This site on a probable zinc-binding domain-containing protein from Leeia poses a mixed chemical problem. Much of it is loop, with exposed backbone groups, and its aliphatic and aromatic side chains lie among aspartates and arginines. A binder has to cover the nonpolar surface without stranding the charges beside it.

Target sequence: MPRTKPLSTVPANWCEASQRLVSAAGTRHYTDRPYTCWRCKVACVFTAADQRYTYEVKKASIDQDRLLCRPCWQRRNAILLALGECQARWNAQRTSLRQDPAFLSTWLALLDEKDQYIPYRRDTAKKSMLCKLLNPPLHAPPPPD

Starting design, a 63-residue helical minibinder: DHMSVQGVRNDPRLMSRPEIREIFEQMDRDDANAAAFSEEQIAAAHARRQALKRRLLELLRAQ

Predicted structure:
Amino acid sequence: MPRTKPLSTVPANWCEASQRLVSAAGTRHYTDRPYTCWRCKVACVFTAADQRYTYEVKKASIDQDRLLCRPCWQRRNAILLALGECQARWNAQRTSLRQDPAFLSTWLALLDEKDQYIPYRRDTAKKSMLCKLLNPPLHAPPPPD
Amino acid sequence: DHMSVQGVRNDPRLMSRPEIREIFEQMDRDDANAAAFSEEQIAAAHARRQALKRRLLELLRAQ
Repeated sequence: MPRTKPLSTVPANWCEASQRLVSAAGTRHYTDRPYTCWRCKVACVFTAADQRYTYEVKKASIDQDRLLCRPCWQRRNAILLALGECQARWNAQRTSLRQDPAFLSTWLALLDEKDQYIPYRRDTAKKSMLCKLLNPPLHAPPPPD
Repeated sequence: DHMSVQGVRNDPRLMSRPEIREIFEQMDRDDANAAAFSEEQIAAAHARRQALKRRLLELLRAQ
């Protein structure tokens, strides 16, 4: 078992919700917490210093865990931002974008990549819609209005 | 932010699964009772919290 120097907690710095949790009563020190990145499987450590910053400066819940290494977390956030931009464009320009294969394929590729980082929440309905728009049936009648 | 217990709690698709809801119900019971816990009960509840968080991750991986 690796031994690391614990860092004392300062509970007054936690967010209010954290202070009401069982974890608040049970956490006197931060110690390094090993984990495996869900996406790339690399061995990681959520260090005591990073825990202090996360819980006492960023005010995240003390029940928050890490699941991704930093590079995968950064890519996940970039993908989610890009997906939000795709959704906003779709909401504003649906009629033209339905007929834009470059846009549709980009959006579908982002959804496929998102599933590598957040596999427990797939958006299968949206991917199916995009696939149908990119590969329409040969003799399908036009969609009703 | 990385995945958090709060992130799962706020996700209606995940919370529709009864095994996930049961985890949060146990967490809520422990939190509600914590003011009355002895030091031994706090240690047990904290260990239970860590086990519930591991159980949650296992359920999410099984997707």

All structures and changes in binding described here came from computation, not measurement. Each variant was made from the working design, meaning the best so far, and compared with it. Mutations were always in the binder.

## Variant 1: Asp31

Valine in place of Asp31 was predicted to worsen binding greatly. The aspartate, in the third helix, had rested against the target's Leu21 and hydrogen-bonded to the backbone of its Val22. The variant could not be placed reliably on the target. Valine's side chain cannot hydrogen-bond and suits helices poorly, either of which may have mattered.

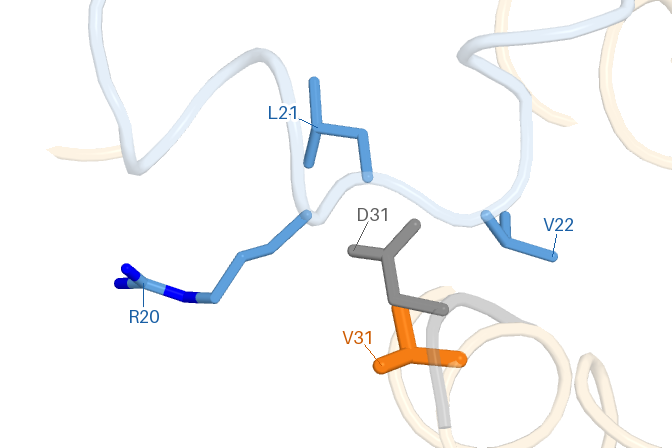
Valine (orange) in place of Asp31 (gray), with target residues Arg20, Leu21 and Val22 (blue). In every panel, a dashed line is a polar contact in that particular model; the description keeps to bonds found in a majority of the models.

## Variant 2: Ser4, Arg13 and Ile42

With glutamate in place of Ser4, glutamine in place of Arg13 and methionine in place of Ile42, the prediction was a loss in affinity. Glu4 traded contact with the target's Gln64 for a salt bridge to its Arg76. Gln13 lost the arginine's hydrogen bond to the backbone of target Arg122, while Met42 still met target Ala25. The new salt bridge did not rescue the combination.

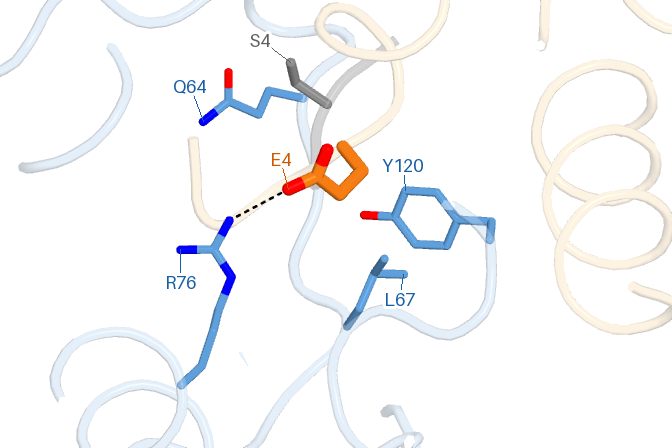
Glutamate in place of Ser4, with target Gln64, Leu67, Arg76 and Tyr120.

## Variant 3: Leu14

Swapping in threonine in place of Leu14 left a much weaker predicted binder, with no dependable bound structure. The leucine, in the second helix, had only grazed the target's Tyr120, so its contacts did not explain the result.

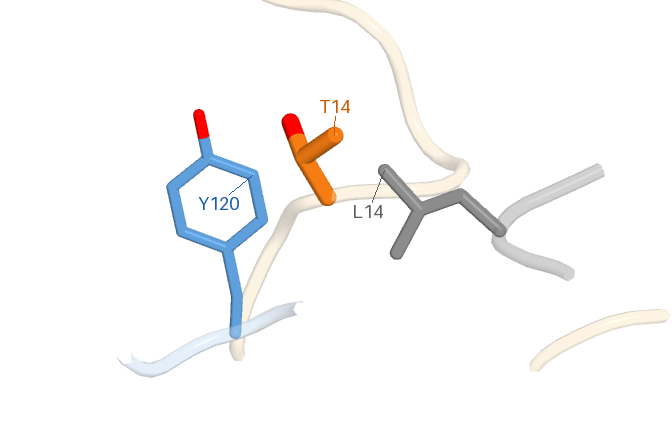
Threonine in place of Leu14, overlaid on the earlier design's pose, with target Tyr120.

## Variant 4: Val5, Asp30 and Asp31

The variant with serine in place of Val5, tyrosine in place of Asp30 and serine in place of Asp31 fell far short of the working design in predicted binding. Its position on the target was uncertain. Val5 and Asp30 had only brushed target Asp63 and Val22, respectively. Removing Asp31 and its hydrogen bond was a plausible cause, but the other mutations could not be excluded.

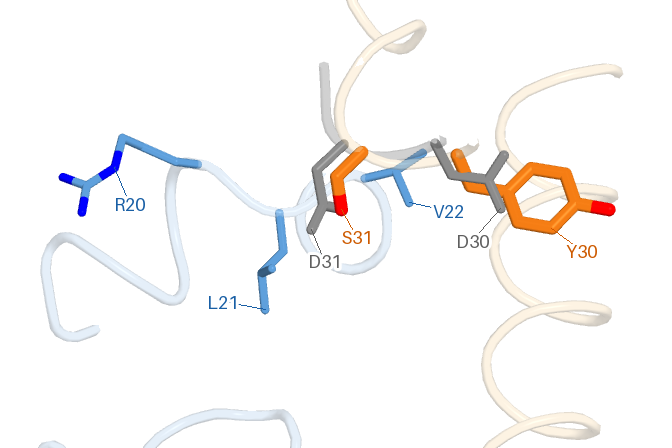
Serine in place of Asp31 and tyrosine in place of Asp30, with target Arg20, Leu21 and Val22.

## Variant 5: Met3

Phenylalanine in place of Met3 was predicted to improve binding. In the N-terminal loop, methionine had made a backbone-to-backbone hydrogen bond with target Asp65 and leaned on target Leu67. Phenylalanine kept both and also packed against the target's Asp65, Pro119 and Tyr120. Its broad, rigid ring probably covered this largely nonpolar patch more fully. The variant became the working design.

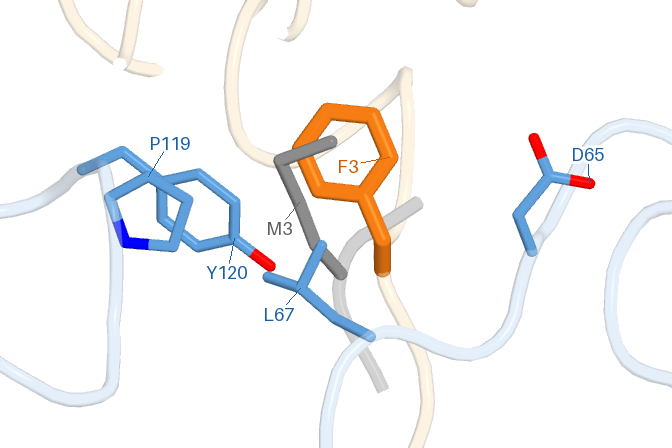
Phenylalanine in place of Met3, with target Asp65, Leu67, Pro119 and Tyr120.

## Variant 6: Asp31

Asparagine in place of Asp31 brought a loss in computed affinity. The amide kept the contact with target Leu21 and the hydrogen bond to the backbone of target Val22. Elsewhere, binder His46 left target Gly26, and binder Lys53 lost its salt bridge to target Asp63. Since even this close mimic fell short, the carboxylate itself seemed to matter.

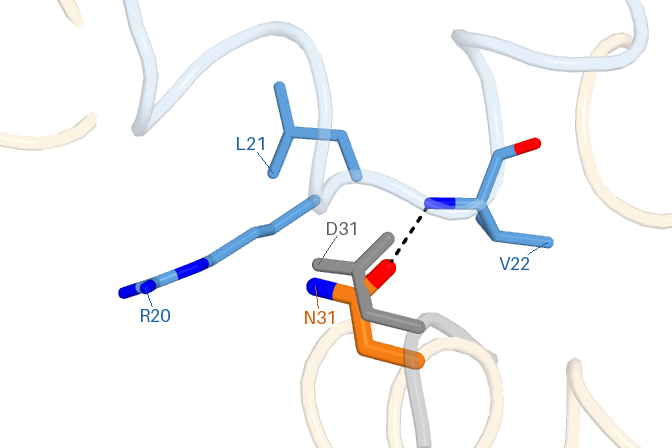
Asparagine in place of Asp31, with target Arg20, Leu21 and Val22.

## Variant 7: Phe3, Arg13 and His46

With glycine in place of Phe3, alanine in place of Arg13 and phenylalanine in place of His46, the binder was expected to bind much like the working design, which was retained. Gly3 gave up nearly all the ring's contacts. Ala13 no longer touched target Arg122, which also removed a close pairing of positive charges. Phe46 lay against target Ser23 and Gly26 without histidine's hydrogen bond to the latter's backbone. Relief of repulsion and new contacts from binder Ser4 and Gln6 may have offset the losses.

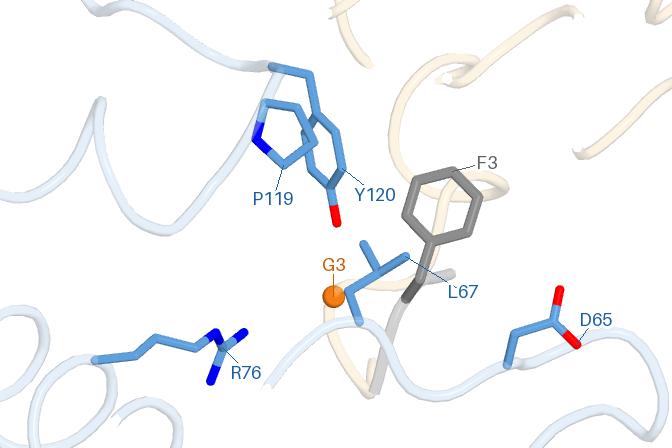
Glycine in place of Phe3, with target Asp65, Leu67, Arg76, Pro119 and Tyr120.

## Variant 8: Arg49

With asparagine in place of Arg49, predicted binding dropped far below that of the working design. Arginine had reached from the fourth helix to form a salt bridge with target Asp63. The shorter, neutral asparagine merely skimmed target Val22 and Ser23, and binder Lys53 lost its own bridge to Asp63. This suggested that the arginine helped anchor the helix.

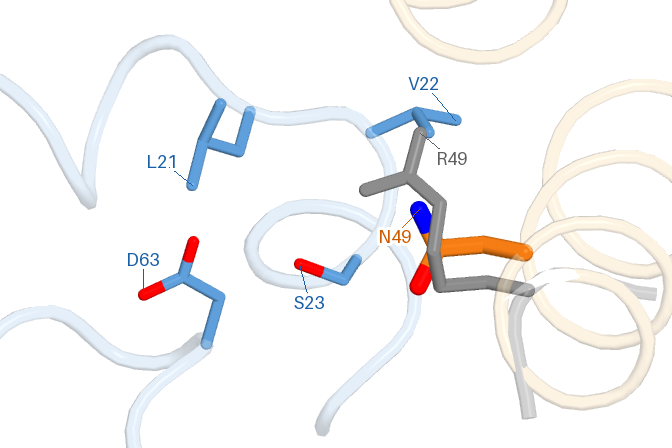
Asparagine in place of Arg49, with target Leu21, Val22, Ser23 and Asp63.

## Variant 9: Asp30

Asparagine in place of Asp30 was computed to weaken binding sharply. Both side chains made only glancing contact with target Val22, leaving no local explanation. Farther away, binder Phe3 lost its packing against target Pro119 and Tyr120, so the missing charge may have altered how the whole binder sat.

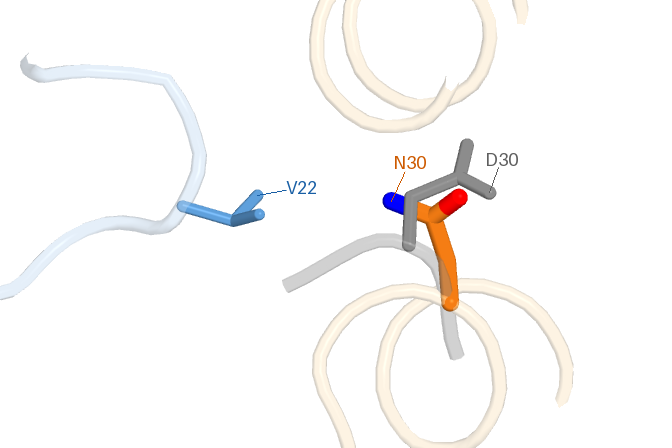
Asparagine in place of Asp30, with target Val22.

## Variant 10: Val5, Glu39 and Ile42

Glycine in place of Val5, glutamine in place of Glu39 and tyrosine in place of Ile42 together lowered the predicted affinity. Positions 5 and 39 lost faint contacts with target Asp63 and Arg28, respectively. Tyr42 kept isoleucine's contact with target Ala25, reached target Val22 and hydrogen-bonded to the backbone of target Leu21. However, binder Asp31 now lay near the target's Asp63, and repulsion may have contributed to the loss.

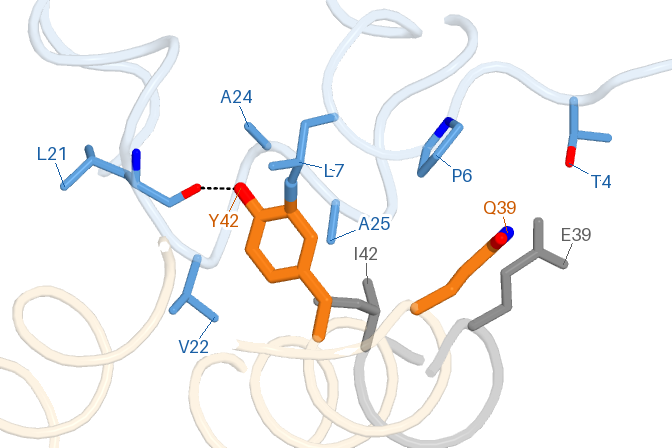
Tyrosine in place of Ile42 and glutamine in place of Glu39, with nearby target residues including Leu21, Val22 and Ala25.

## Variant 11: His2, Ile42 and His46

Swapping in glutamine in place of His2, valine in place of Ile42 and phenylalanine in place of His46 left predicted binding about level, and the working design stood. His2 had touched the target's Gln64 and Arg66. Gln2 met its Arg66, Leu68 and Trp73 and hydrogen-bonded to the backbone of its Leu67 and Leu68. Val42 still touched target Ala25, and Phe46 again lacked the hydrogen bond to target Gly26. The mutations may have been individually neutral or may have cancelled out.

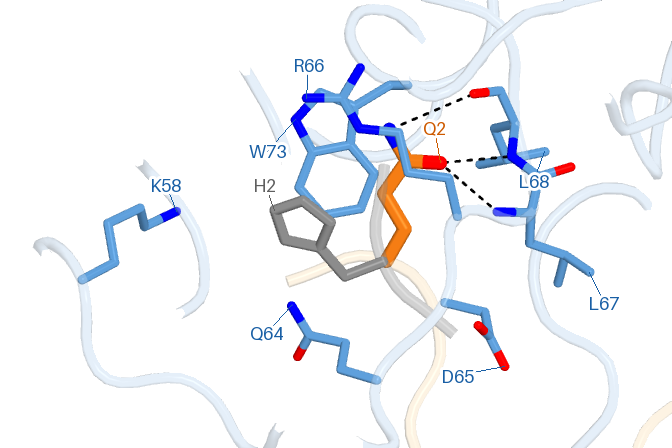
Glutamine in place of His2, with nearby target residues including Arg66, Leu67, Leu68 and Trp73.

## Variant 12: Arg49

The variant with serine in place of Arg49 badly underperformed the working design in modelled binding. Serine made no lasting target contact, and the salt bridge to target Asp63 disappeared. Binder Asp31 and His46 lost contacts too. As with asparagine, a short polar side chain apparently could not substitute for arginine's reach and charge.

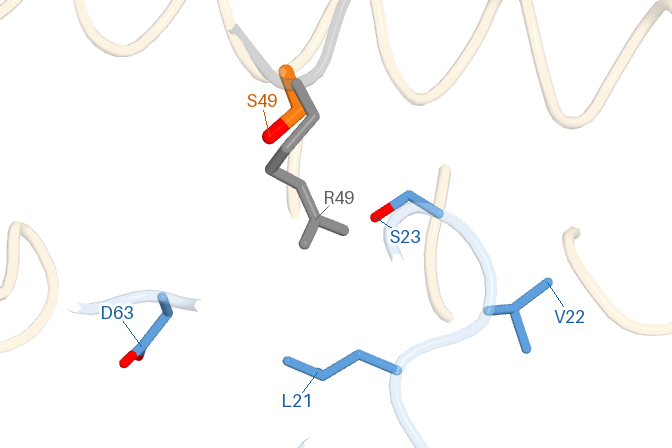
Serine in place of Arg49, with target Leu21, Val22, Ser23 and Asp63.

## Variant 13: Asp1, Leu57 and Leu60

Phenylalanine in place of Asp1, tyrosine in place of Leu57 and isoleucine in place of Leu60 were predicted to leave binding about the same. Where Asp1 had grazed target Trp73, Phe1 packed against it and target Arg76, and made a backbone hydrogen bond with target Leu67. Tyr57 kept contact with that leucine but exchanged target Trp38 for a hydrogen bond to target Asp65. Ile60 lost its predecessor's contacts with target Trp38 and Pro119. Gains and losses seemingly balanced, and none of the mutations was kept.

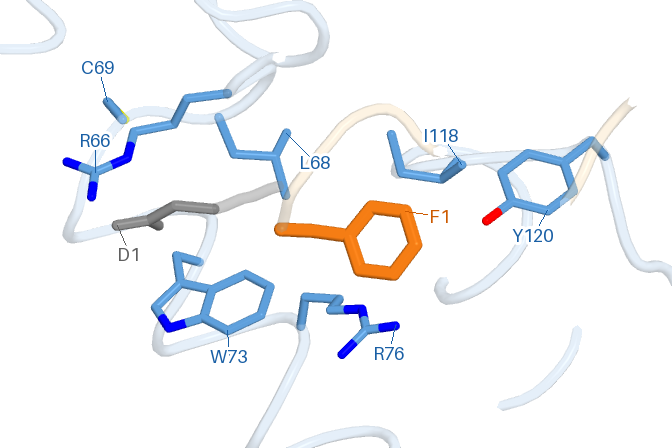
Phenylalanine in place of Asp1, with nearby target residues including Arg66, Trp73 and Arg76.

## Variant 14: Gly7, Arg49 and Leu60

For alanine in place of Gly7, serine in place of Arg49 and valine in place of Leu60, the prediction was a large loss in affinity, with no trustworthy bound arrangement. Gly7 had been just within reach of target Tyr120, and Leu60 had rested on target Trp38 and Pro119. Ser49, which cannot form the salt bridge to target Asp63, had already been very costly alone, so little could be inferred about the other two.

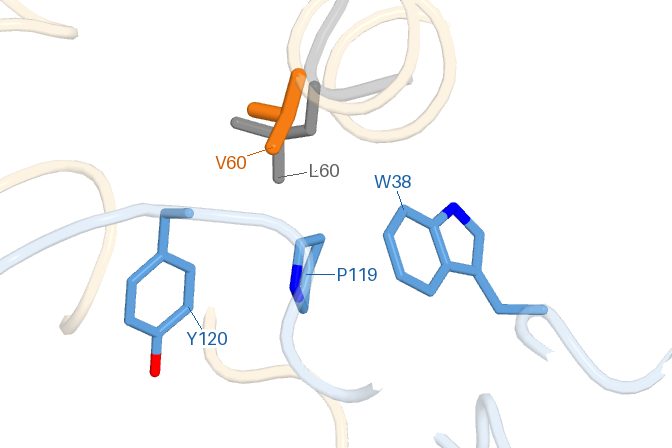
Valine in place of Leu60, with target Trp38, Pro119 and Tyr120.

## Variant 15: Asn10, Leu14 and Ala34

With tryptophan in place of Asn10, serine in place of Leu14 and valine in place of Ala34, the design ended up a stronger predicted binder. Trp10, like asparagine, only brushed target Arg121, and Ser14 loosened the contact with target Tyr120. Val34, in the third helix, packed against target Val22, which alanine had scarcely reached. That nonpolar contact was a plausible source of the gain, though it was never tested alone. The contacts did not show why serine was tolerated at position 14 when threonine had not been. All three mutations entered the working design.

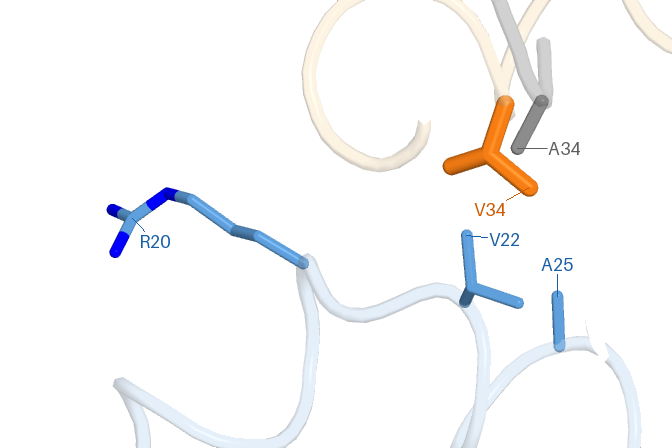
Valine in place of Ala34, with target Arg20, Val22 and Ala25.

## Variant 16: Lys53, Leu57 and Arg61

The variant with tyrosine in place of Lys53, methionine in place of Leu57 and tyrosine in place of Arg61 trailed the working design by far in predicted binding. Tyr53 hydrogen-bonded to target Asp63 but could not replace lysine's salt bridges to it and to target Asp65. Met57 kept contact with target Leu67 and lost target Trp38. Tyr61 still touched that tryptophan, without arginine's hydrogen bond to its backbone. The lost salt bridges were a likely cause, although no variant isolated them.

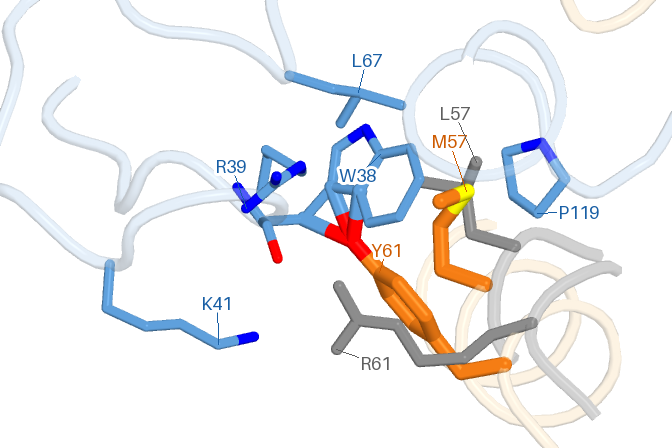
Tyrosine in place of Arg61 and methionine in place of Leu57, with nearby target residues including Trp38, Lys41 and Leu67.

## The final design and the target's preferences

The best design was variant 15, which carried Phe3, Trp10, Ser14 and Val34. It was predicted to bind better than the starting design, with a confidently modelled interface.

Final sequence: DHFSVQGVRWDPRSMSRPEIREIFEQMDRDDANVAAFSEEQIAAAHARRQALKRRLLELLRAQ

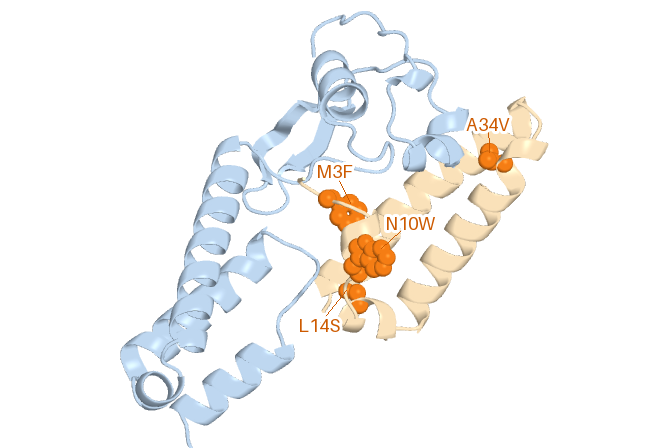
The final complex, with the target in pale blue, the binder in pale orange and side chains that differ from the start as orange spheres.

The predictions favored long, positive side chains facing the target's acidic loop: binder Arg49 against target Asp63 and, less certainly, Lys53 against both Asp63 and Asp65. They also favored aspartate at binder positions 30 and 31, near target Val22.

Around these charges, the models favored nonpolar cover. Binder Phe3 suited target Leu67 and Tyr120 better than methionine, although one combination managed without it. Binder Val34 lay on target Val22, and Leu57 on target Trp38 and Leu67. Positions 2, 13, 42, 46 and 60 also touched the target but tolerated substitutions in some combinations.

The changes to avoid, by these predictions, were short neutral residues at position 49, removal of either aspartate's charge at 30 or 31, and threonine at 14. Extra contacts alone did not ensure better predicted binding, and a residue with little target contact was not necessarily safe to change.